# Fitting an antibody to a DeoR-type helix-turn-helix protein

The surface covered by this antibody Fv ran from a helix bearing basic and hydrophobic side chains onto the neighboring loops. It belonged to an HTH deoR-type domain-containing protein from Eubacteriales.

Target: MRPNERRRKILELMNLRRYDTMQHLAEEFGVSRMTIYRDFLTLAEEYPFIHTIGRSGGVSLPDGYYLSRKYLSPDQADAIRRNLNNVTAQDREIFQSILNDFAWSE

Starting design: VH: EVQLVQSGAEVKKPGSSVKVSCKASGYTFTYHAISWVRQAPGQGLEWMGEIDPERDSAYYAQKFQGRVTITADESTSTAYMELSSLRSEDTAVYYCARRGPLRDPLDYWGQGTLVTVSS VL: NFMLTQPHSVSESPGKTVTISCTRSSGSIDELLLQWYQQRPGSAPTTVIYRGDKRASGVPDRFSGSIDSSSNSASLTISGLKTEDEADYYCQSYDFDFDELVFGGGTKLTVL

This is the structural model for those sequences.
């Protein structure tokens, strides 16, 4: 299975399961735990995965976050946050509303 | 804004224990692991362990296994690190730090807690 | 466990370029697991570089990171040195065999 196809399947499974361990996914896809970890690092550029280290640790999607909704990527949201003070006060309120509605915040 | 606020400095005698608190705010506490890192005077950073608050599971560096206990209280958004059987070489600044969401840095750090162990 | 070895200190003049190395003792260095922190005196560390070459928010583009697989090392490069860059710098990686974060020994950067 190609890496991009595996990552897409991982994303679909995580949207359904909400939580899984890297060990279980490694066994399911027939790859090493390190390979699954690298997949999540790649996916985390776009999706708000939560991770803990260790073999009993795992990865989850935040409660209420689903792929069927359109959200800003973490990089897109961070770019807006960095520039909030560089815009007019009127635009700042609008950009804050975009963050509130479409950024996954913790 | 994300903040980690630690308890104040402590002076301890050899053989006693210390428990340092780390209160988190500005984010969903259970979404991020909390690591504990210490730094002896003039020395480098040393990772002690970490807790996953959602699963209530802790992992410890081998060097500290058996002497350190890391816990979390979800209701107060507070992590704790307890180090027992203190020795003079445990004199250090103890930091708590939040793990980033799969971006892997310790992205927010507490202000540090000086623990001095002297007779 | 593997170790991350850094030079104890480096110094250079304002406006010049300095490179701080971080060599992994065993197993292959992995850019995706490699971070750099800056620590100014009396302060907690802050992230400078993550995943080998990505700058943290607010970090100037004169800071860059790289990996050299042939020497099993990472490098933090700071160009256009400023006096405010004077700090301790730590590399950090993850030991998958023991599930531990590993810090390098640290490098004191002095800007003359």
């Amino acid at each position: 299975m190609r890496p991009n196809e595996r990552r897409r399947k991982i994303l679909e499974l995580m949207n359904l399961r909400r939580y899984d361990t890297m060990q279980h996914l490694a066994e399911e896809f027939g790859v090493s735990r390190m390979t699954i970890y690298r997949d999540f690092l790649t996916l985390a550029e776009e999706y708000p995965f939560i991770h803990t280290i260790g073999r009993s640790g795992g990865v989850s999607l935040p409660d209420g976050y689903y792929l069927s909704r359109k959200y800003l990527s973490p990089d897109q949201a961070d770019a807006i946050r960095r520039n909030l003070n560089n815009v007019t006060a009127q635009d700042r309120e609008i950009f804050q509303s975009i963050l509130n509605d479409f950024a996954w915040s913790e | 804004e994300v903040q980690l606020v630690q308890s104040g400095a402590e002076v301890k005698k050899p053989g006693s224990s210390v428990k340092v608190s780390c209160k988190a705010s500005g984010y969903t506490f259970t979404y991020h692991a909390i690591s504990w890192v210490r730094q002896a005077p003039g020395q480098g950073l040393e990772w002690m362990g970490e807790i996953d608050p959602e699963r209530d599971s802790a992992y410890y560096a081998q060097k500290f296994q058996g002497r350190v206990t890391i816990t979390a209280d979800e209701s107060t958004s507070t992590a704790y690190m307890e180090l027992s059987s203190l020795r003079s070489e445990d004199t250090a600044v103890y930091y708590c730090a939040r793990r980033g969401p799969l971006r892997d840095p310790l992205d927010y750090w507490g202000q540090g807690t000086l623990v001095t162990v002297s007779s | 466990n593997f170790m991350l070895t850094q030079p104890h200190s480096v110094s250079e003049s304002p406006g010049k370029t300095v490179t701080i190395s971080c060599t992994r003792s065993s197993g292959s260095i992995d850019e995706l697991l490699l971070q750099w922190y800056q620590q100014r005196p009396g302060s907690a560390p802050t992230t400078v570089i993550y995943r080998g070459d990505k700058r943290a928010s607010g970090v100037p583009d004169r800071f860059s990171g790289s990996i050299d697989s042939s020497s099993n090392s990472a490098s933090l490069t700071i160009s256009g040195l400023k006096t405010e860059d004077e700090a301790d710098y730590y590399c950090q990686s993850y030991d998958f065999d023991f599930d531990e974060l590993v810090f390098g020994g640290g490098t004191k950067l002095t800007v003359l």

Nothing was measured in a laboratory: every structure and outcome came from computational prediction. Binder residues carry H: for heavy chain or L: for light chain, target residues have no prefix, and numbering is sequential along each chain. Each variant was built on and compared with the best so far, the working design.

## H:P101L and L:D99Y

In simulations, the H:P101L, L:D99Y variant was predicted to bind less favorably than the starting design. H:Pro101 had only grazed Ala44 and Phe49, whereas L:Asp99 had formed a salt bridge with Arg33. Losing that charge pair may have hurt, but the variant could not be placed reliably.

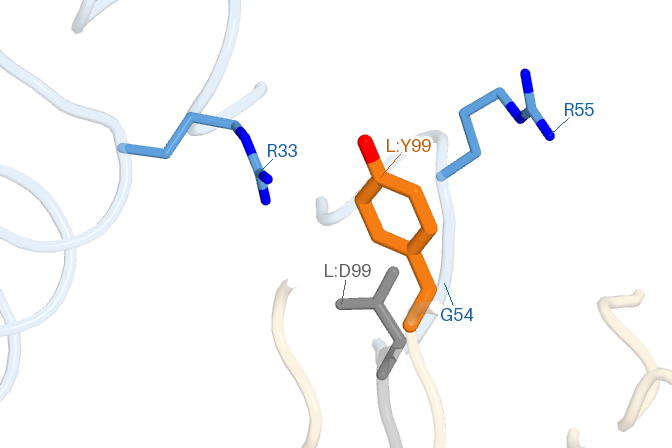
L:D99Y near Arg33, Gly54 and Arg55, with the old side chain gray, the new one orange and target residues blue. Each close-up shows one of several predicted models, with close polar atoms joined by dashes; some don't hold up in repeat predictions, and the text doesn't count them.

## L:L32H and L:L101I

The L:L32H, L:L101I form was predicted to grip just as tightly. L:His32 lay against Arg38 and Leu41 as leucine had, and L:Ile101 added a contact with Ile53, without net benefit.

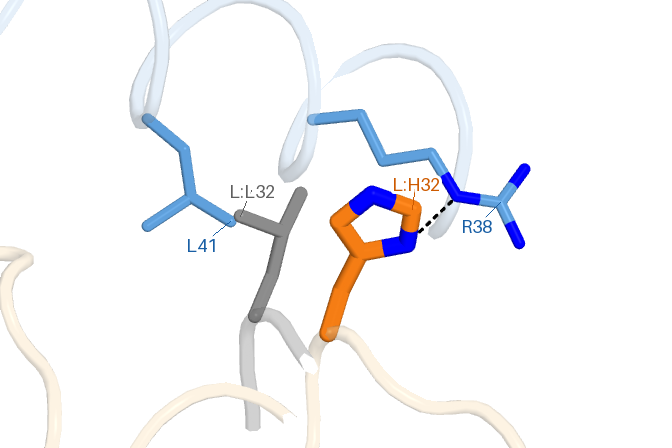
L:L32H beside Arg38 and Leu41.

## H:L102F and L:Y94F

Introducing H:L102F and L:Y94F brought no real shift in predicted binding. H:Leu102 had touched Phe40, Ala44 and His51; the larger phenylalanine also reached Met22, Tyr37, Leu41, Phe49 and Val59. L:Phe94 still met Ile53. Either the extra packing added little, or losing the tyrosine hydroxyl offset it.

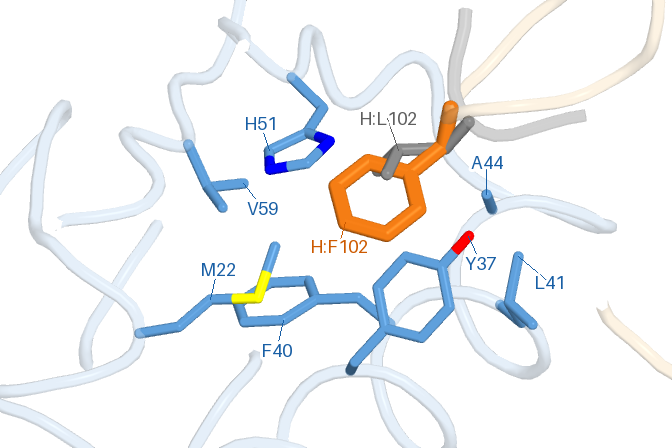
H:L102F among Met22, Tyr37, Phe40 and His51.

## H:Y31D and H:L102V

Carrying H:Y31D and H:L102V, the binder roughly matched the working design in modelled strength. H:Asp31 kept Ile50 but lost Pro62, while H:Val102 traded Ala44 for Tyr37, Leu41 and Phe49. A smaller hydrophobic residue seemed tolerable in this setting.

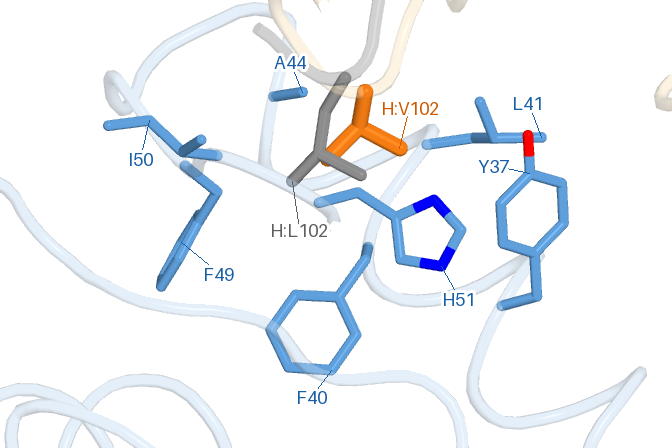
H:L102V among Tyr37, Phe40, Leu41 and His51.

## H:T28R and H:E50A

The H:T28R, H:E50A variant was computed to bind about as favorably. H:Arg28 gained a salt bridge with Asp63. Alanine gave up H:Glu50's hydrogen bond to the Ile53 backbone, and H:Trp47 also left Ile53. Gain and loss may have cancelled.

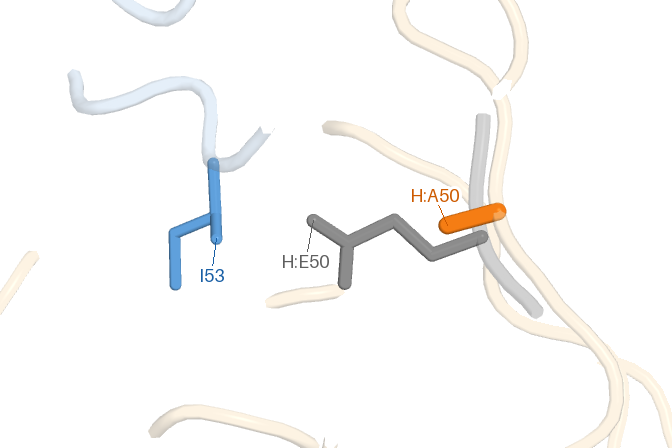
H:E50A beside Ile53.

## H:R55T and L:K54N

The H:R55T, L:K54N form had a far looser predicted grip. H:Arg55 had rested on Tyr19, while L:Lys54 had no lasting partner. Threonine may have been too short to reach that ring, though no dependable structure emerged to check.

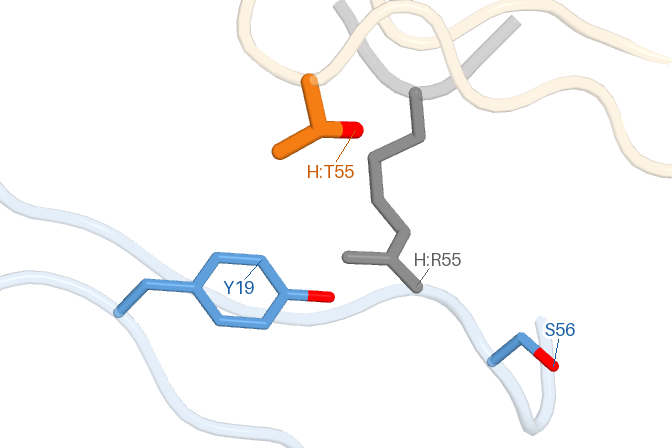
H:R55T near Tyr19 and Ser56.

## H:H32K and L:F96K

With H:H32K and L:F96K came a steep decline in computed binding. H:His32 had made no steady contact, but L:Phe96 had nestled against Arg33, Met34 and Tyr37. Lysine plausibly suited neither the hydrophobic surface nor Arg33's charge, although the new arrangement was uncertain.

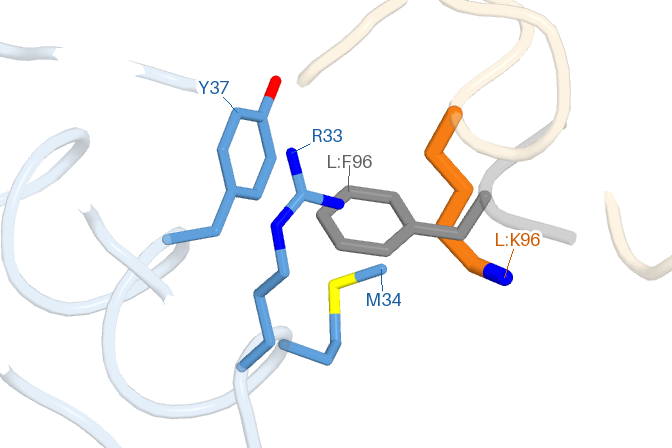
L:F96K beside Arg33, Met34 and Tyr37.

## H:L102F and L:L32D

Carrying H:L102F and L:L32D, the binder formed a stronger predicted interaction and replaced the start as the working design. H:Phe102 again spread across the hydrophobic patch, and L:Asp32 turned plain packing against Arg38 into a salt bridge. Both made chemical sense, but neither was tested alone.

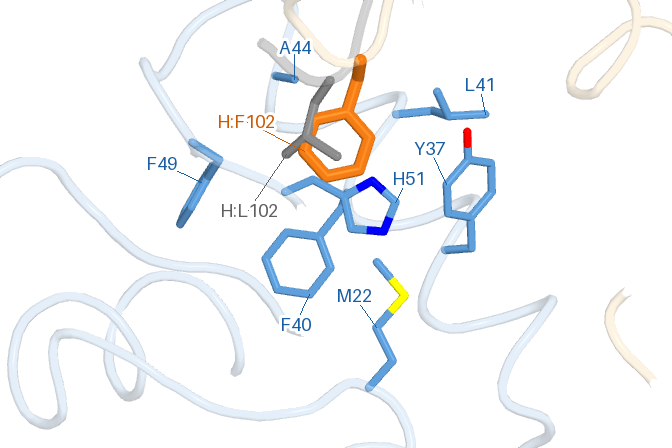
H:L102F among Met22, Tyr37, Phe40 and Leu41.

## H:E54L and H:R99K

In simulations, the H:E54L, H:R99K variant was predicted to bind about as favorably as the working design. Leucine removed a negative charge near Asp63, while lysine touched His51 without arginine's hydrogen bond to it. Relieved repulsion perhaps balanced the lost bond.

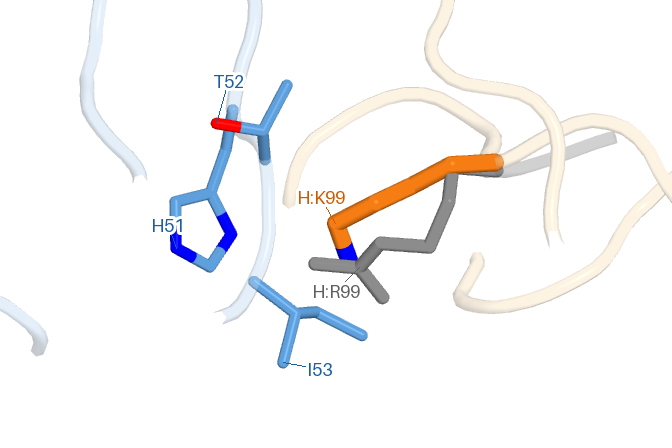
H:R99K beside His51, Thr52 and Ile53.

## H:P101L and H:R103G

The H:P101L, H:R103G form was predicted to grip more tightly, and both substitutions were kept. Neither old residue had held a steady contact. Now H:Leu101 leaned on Pro48 and H:Gly103 brushed Tyr37 and Leu41. Removing proline and adding glycine may also have let the loop settle around H:Phe102.

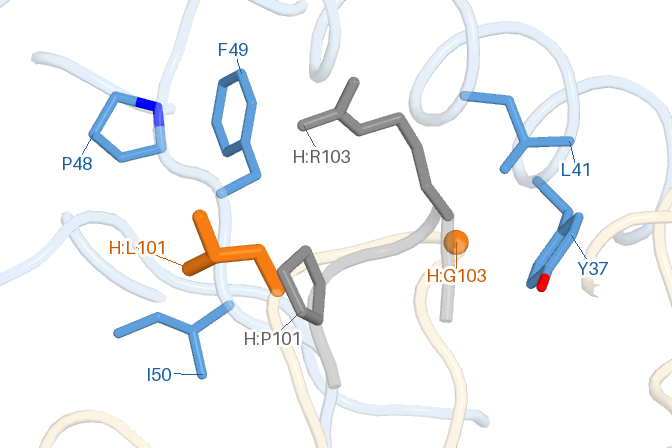
H:P101L and H:R103G near Tyr37, Leu41 and Pro48.

## H:E54L and L:F96M

Introducing H:E54L and L:F96M improved computed binding, and both were carried forward. H:54 had no steady partner before or after. L:Met96 preserved phenylalanine's packing on Arg33, Met34 and Tyr37, and the hydrogen bond from its backbone to Arg33. The contacts left this gain unexplained.

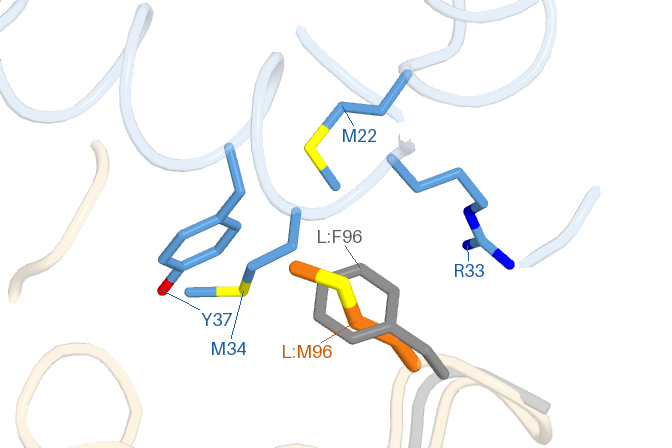
L:F96M beside Arg33, Met34 and Tyr37.

## H:R99Y and L:D32L

With H:R99Y and L:D32L, the modelled interaction was far weaker. Tyrosine lost H:Arg99's hydrogen bonds to His51's side chain and backbone, and leucine touched Arg38 without a salt bridge. H:Trp47 and H:Tyr59 also left Ile53. Packing apparently could not replace the polar links.

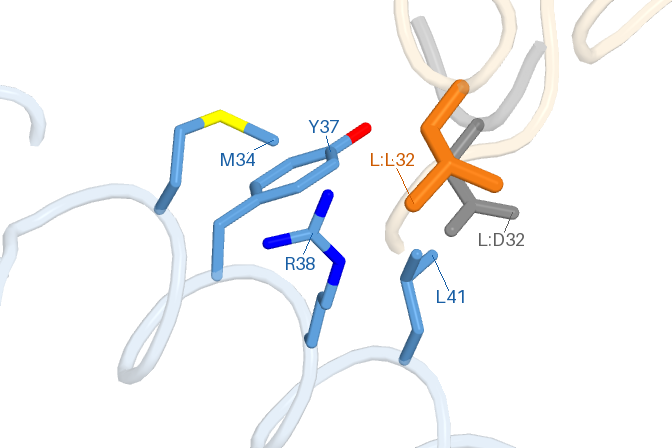
L:D32L near Met34, Arg38 and Leu41.

## H:Y31N and L:A56P

The H:Y31N, L:A56P variant was predicted to bind more favorably and became the working design. H:Tyr31 had rested on Pro62 and Trp104, whereas asparagine only skimmed Ile50, Pro62 and Asp63. L:56 made no lasting contact either way, so the interface offered no clear reason.

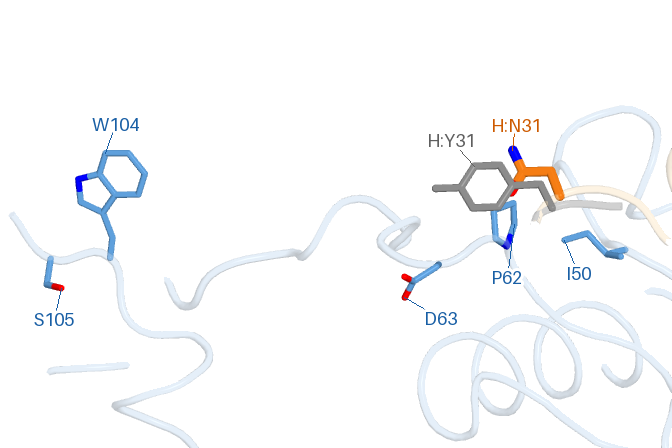
H:Y31N near Ile50, Pro62, Asp63 and Trp104.

## H:N31I and L:Y94R

The H:N31I, L:Y94R form was expected to grip less tightly. H:Ile31 settled on Ile50, but L:Arg94 merely grazed His51, where tyrosine had spanned Tyr37, His51 and Ile53. Hydrogen bonds from the heavy chain's third loop also rearranged. A flexible, charged side chain probably replaced the ring poorly.

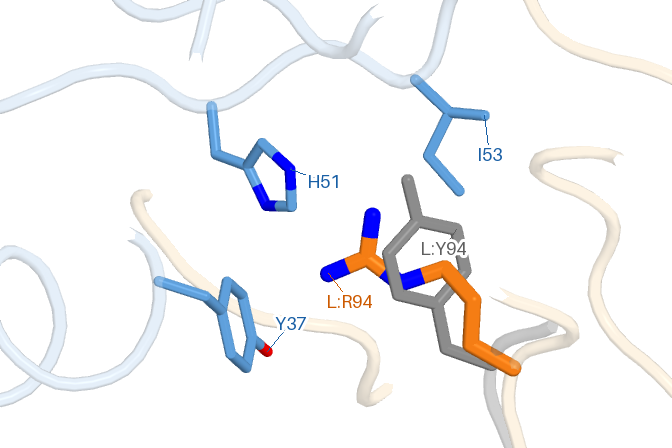
L:Y94R near Tyr37, His51 and Ile53, with the old binder laid onto the new pose.

## H:F102L and L:Y94F

Introducing H:F102L and L:Y94F sharply reduced predicted binding. H:Leu102 gained Ala44 but lost Met22 and Phe49, including the backbone hydrogen bond to Phe49. L:Phe94 retained only Ile53, and H:Arg99 released the His51 backbone. The ring at H:102, the hydroxyl at L:94, or both seemed to matter.

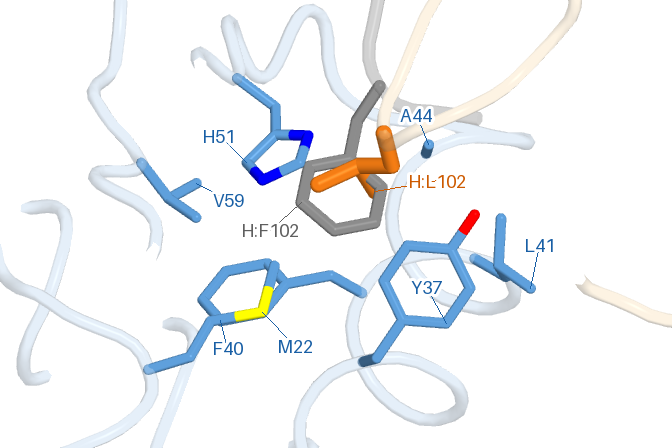
H:F102L among Met22, Tyr37, Phe40 and His51.

## H:N31Y and H:L101I

Carrying H:N31Y and H:L101I, the binder formed a weaker computed interaction. Tyrosine returned to Pro62, but H:Ile101 lost Pro48, and H:Phe102 lost its backbone bond with Phe49. Isoleucine branches closer to the backbone than leucine, which may have disturbed the loop.

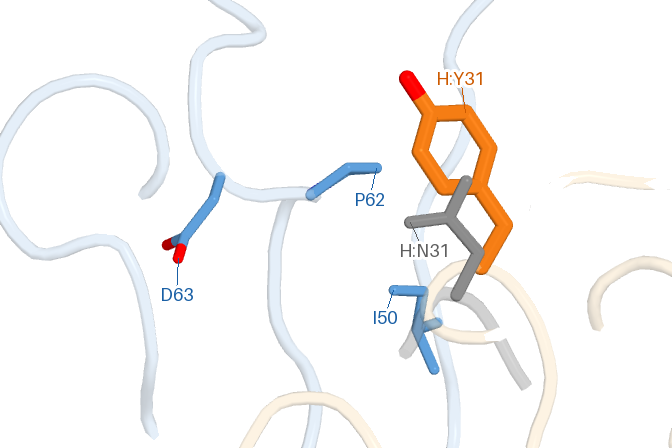
H:N31Y near Ile50, Pro62 and Asp63.

## H:R99F and L:D32S

In simulations, the H:R99F, L:D32S variant was predicted to bind far less favorably. H:Phe99 lay against His51 and Ile53 without hydrogen bonding. L:Ser32 touched Tyr37 instead of pairing with Arg38, and L:Asp30 lost its bridge to Arg38 too. Either missing charge could have been responsible.

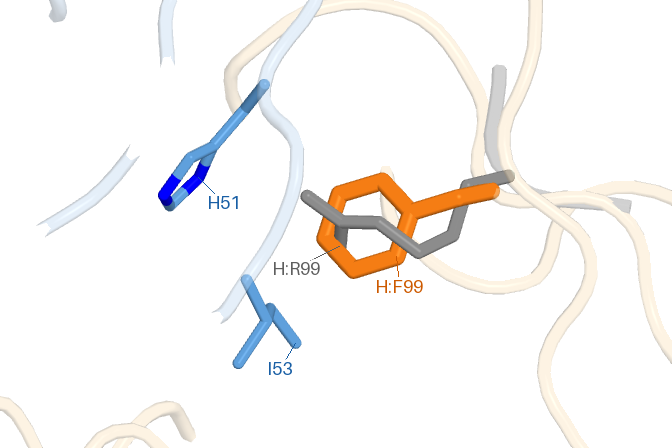
H:R99F beside His51 and Ile53, with the old binder laid onto the new pose.

## H:Y59L and H:F102V

The H:Y59L, H:F102V form was predicted to grip far less tightly. H:Leu59 kept Ile53 and Gly54, but H:Val102 reached only Tyr37 and His51. L:Tyr94 lost those same partners, and H:Arg99 its bond to the His51 backbone. Valine, earlier tolerated in place of leucine, seemed too small to replace phenylalanine here.

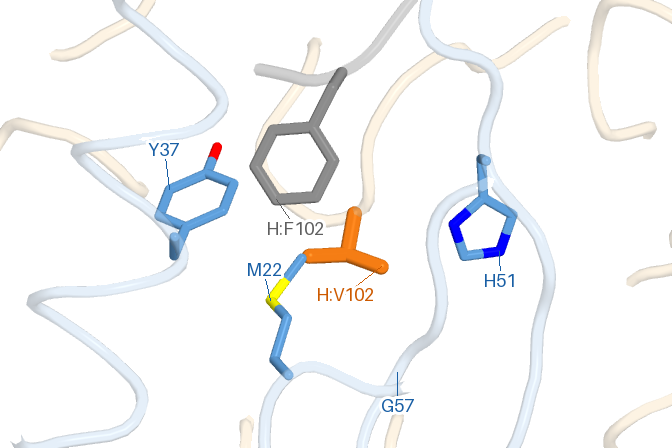
H:F102V near Met22, Tyr37 and His51, with the old binder laid onto the new pose.

## What this target wanted

The best design, predicted to bind far better than the start, carried H:Y31N, H:E54L, H:P101L, H:L102F, H:R103G, L:L32D, L:A56P and L:F96M.

Final design: VH: EVQLVQSGAEVKKPGSSVKVSCKASGYTFTNHAISWVRQAPGQGLEWMGEIDPLRDSAYYAQKFQGRVTITADESTSTAYMELSSLRSEDTAVYYCARRGLFGDPLDYWGQGTLVTVSS VL: NFMLTQPHSVSESPGKTVTISCTRSSGSIDEDLLQWYQQRPGSAPTTVIYRGDKRPSGVPDRFSGSIDSSSNSASLTISGLKTEDEADYYCQSYDMDFDELVFGGGTKLTVL

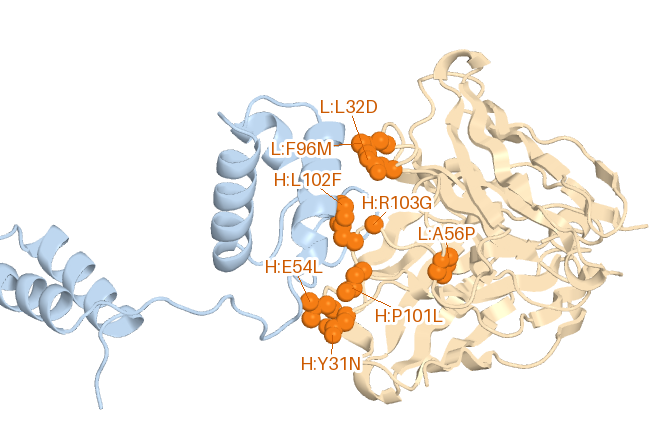
The final complex, with the target pale blue, the binder pale orange and side chains that differ from the start as orange spheres.

Because substitutions came in pairs, lessons about single positions remained inferences. In the heavy chain, the predictions favored phenylalanine at H:102 in the hydrophobic patch around Tyr37 and Phe40, flanked by leucine and glycine, with arginine at H:99 hydrogen bonding to His51. In the light chain, they favored tyrosine at L:94, a hydrophobic residue such as methionine at L:96, and aspartates at L:30, L:32 and L:99 facing Arg38 and Arg33.

The predictions disfavored variants that put an aromatic ring at H:99, a positive charge at L:94 or L:96, or a smaller residue in place of H:Phe102, along with those that gave up H:Arg55 or the acids facing the basic helix.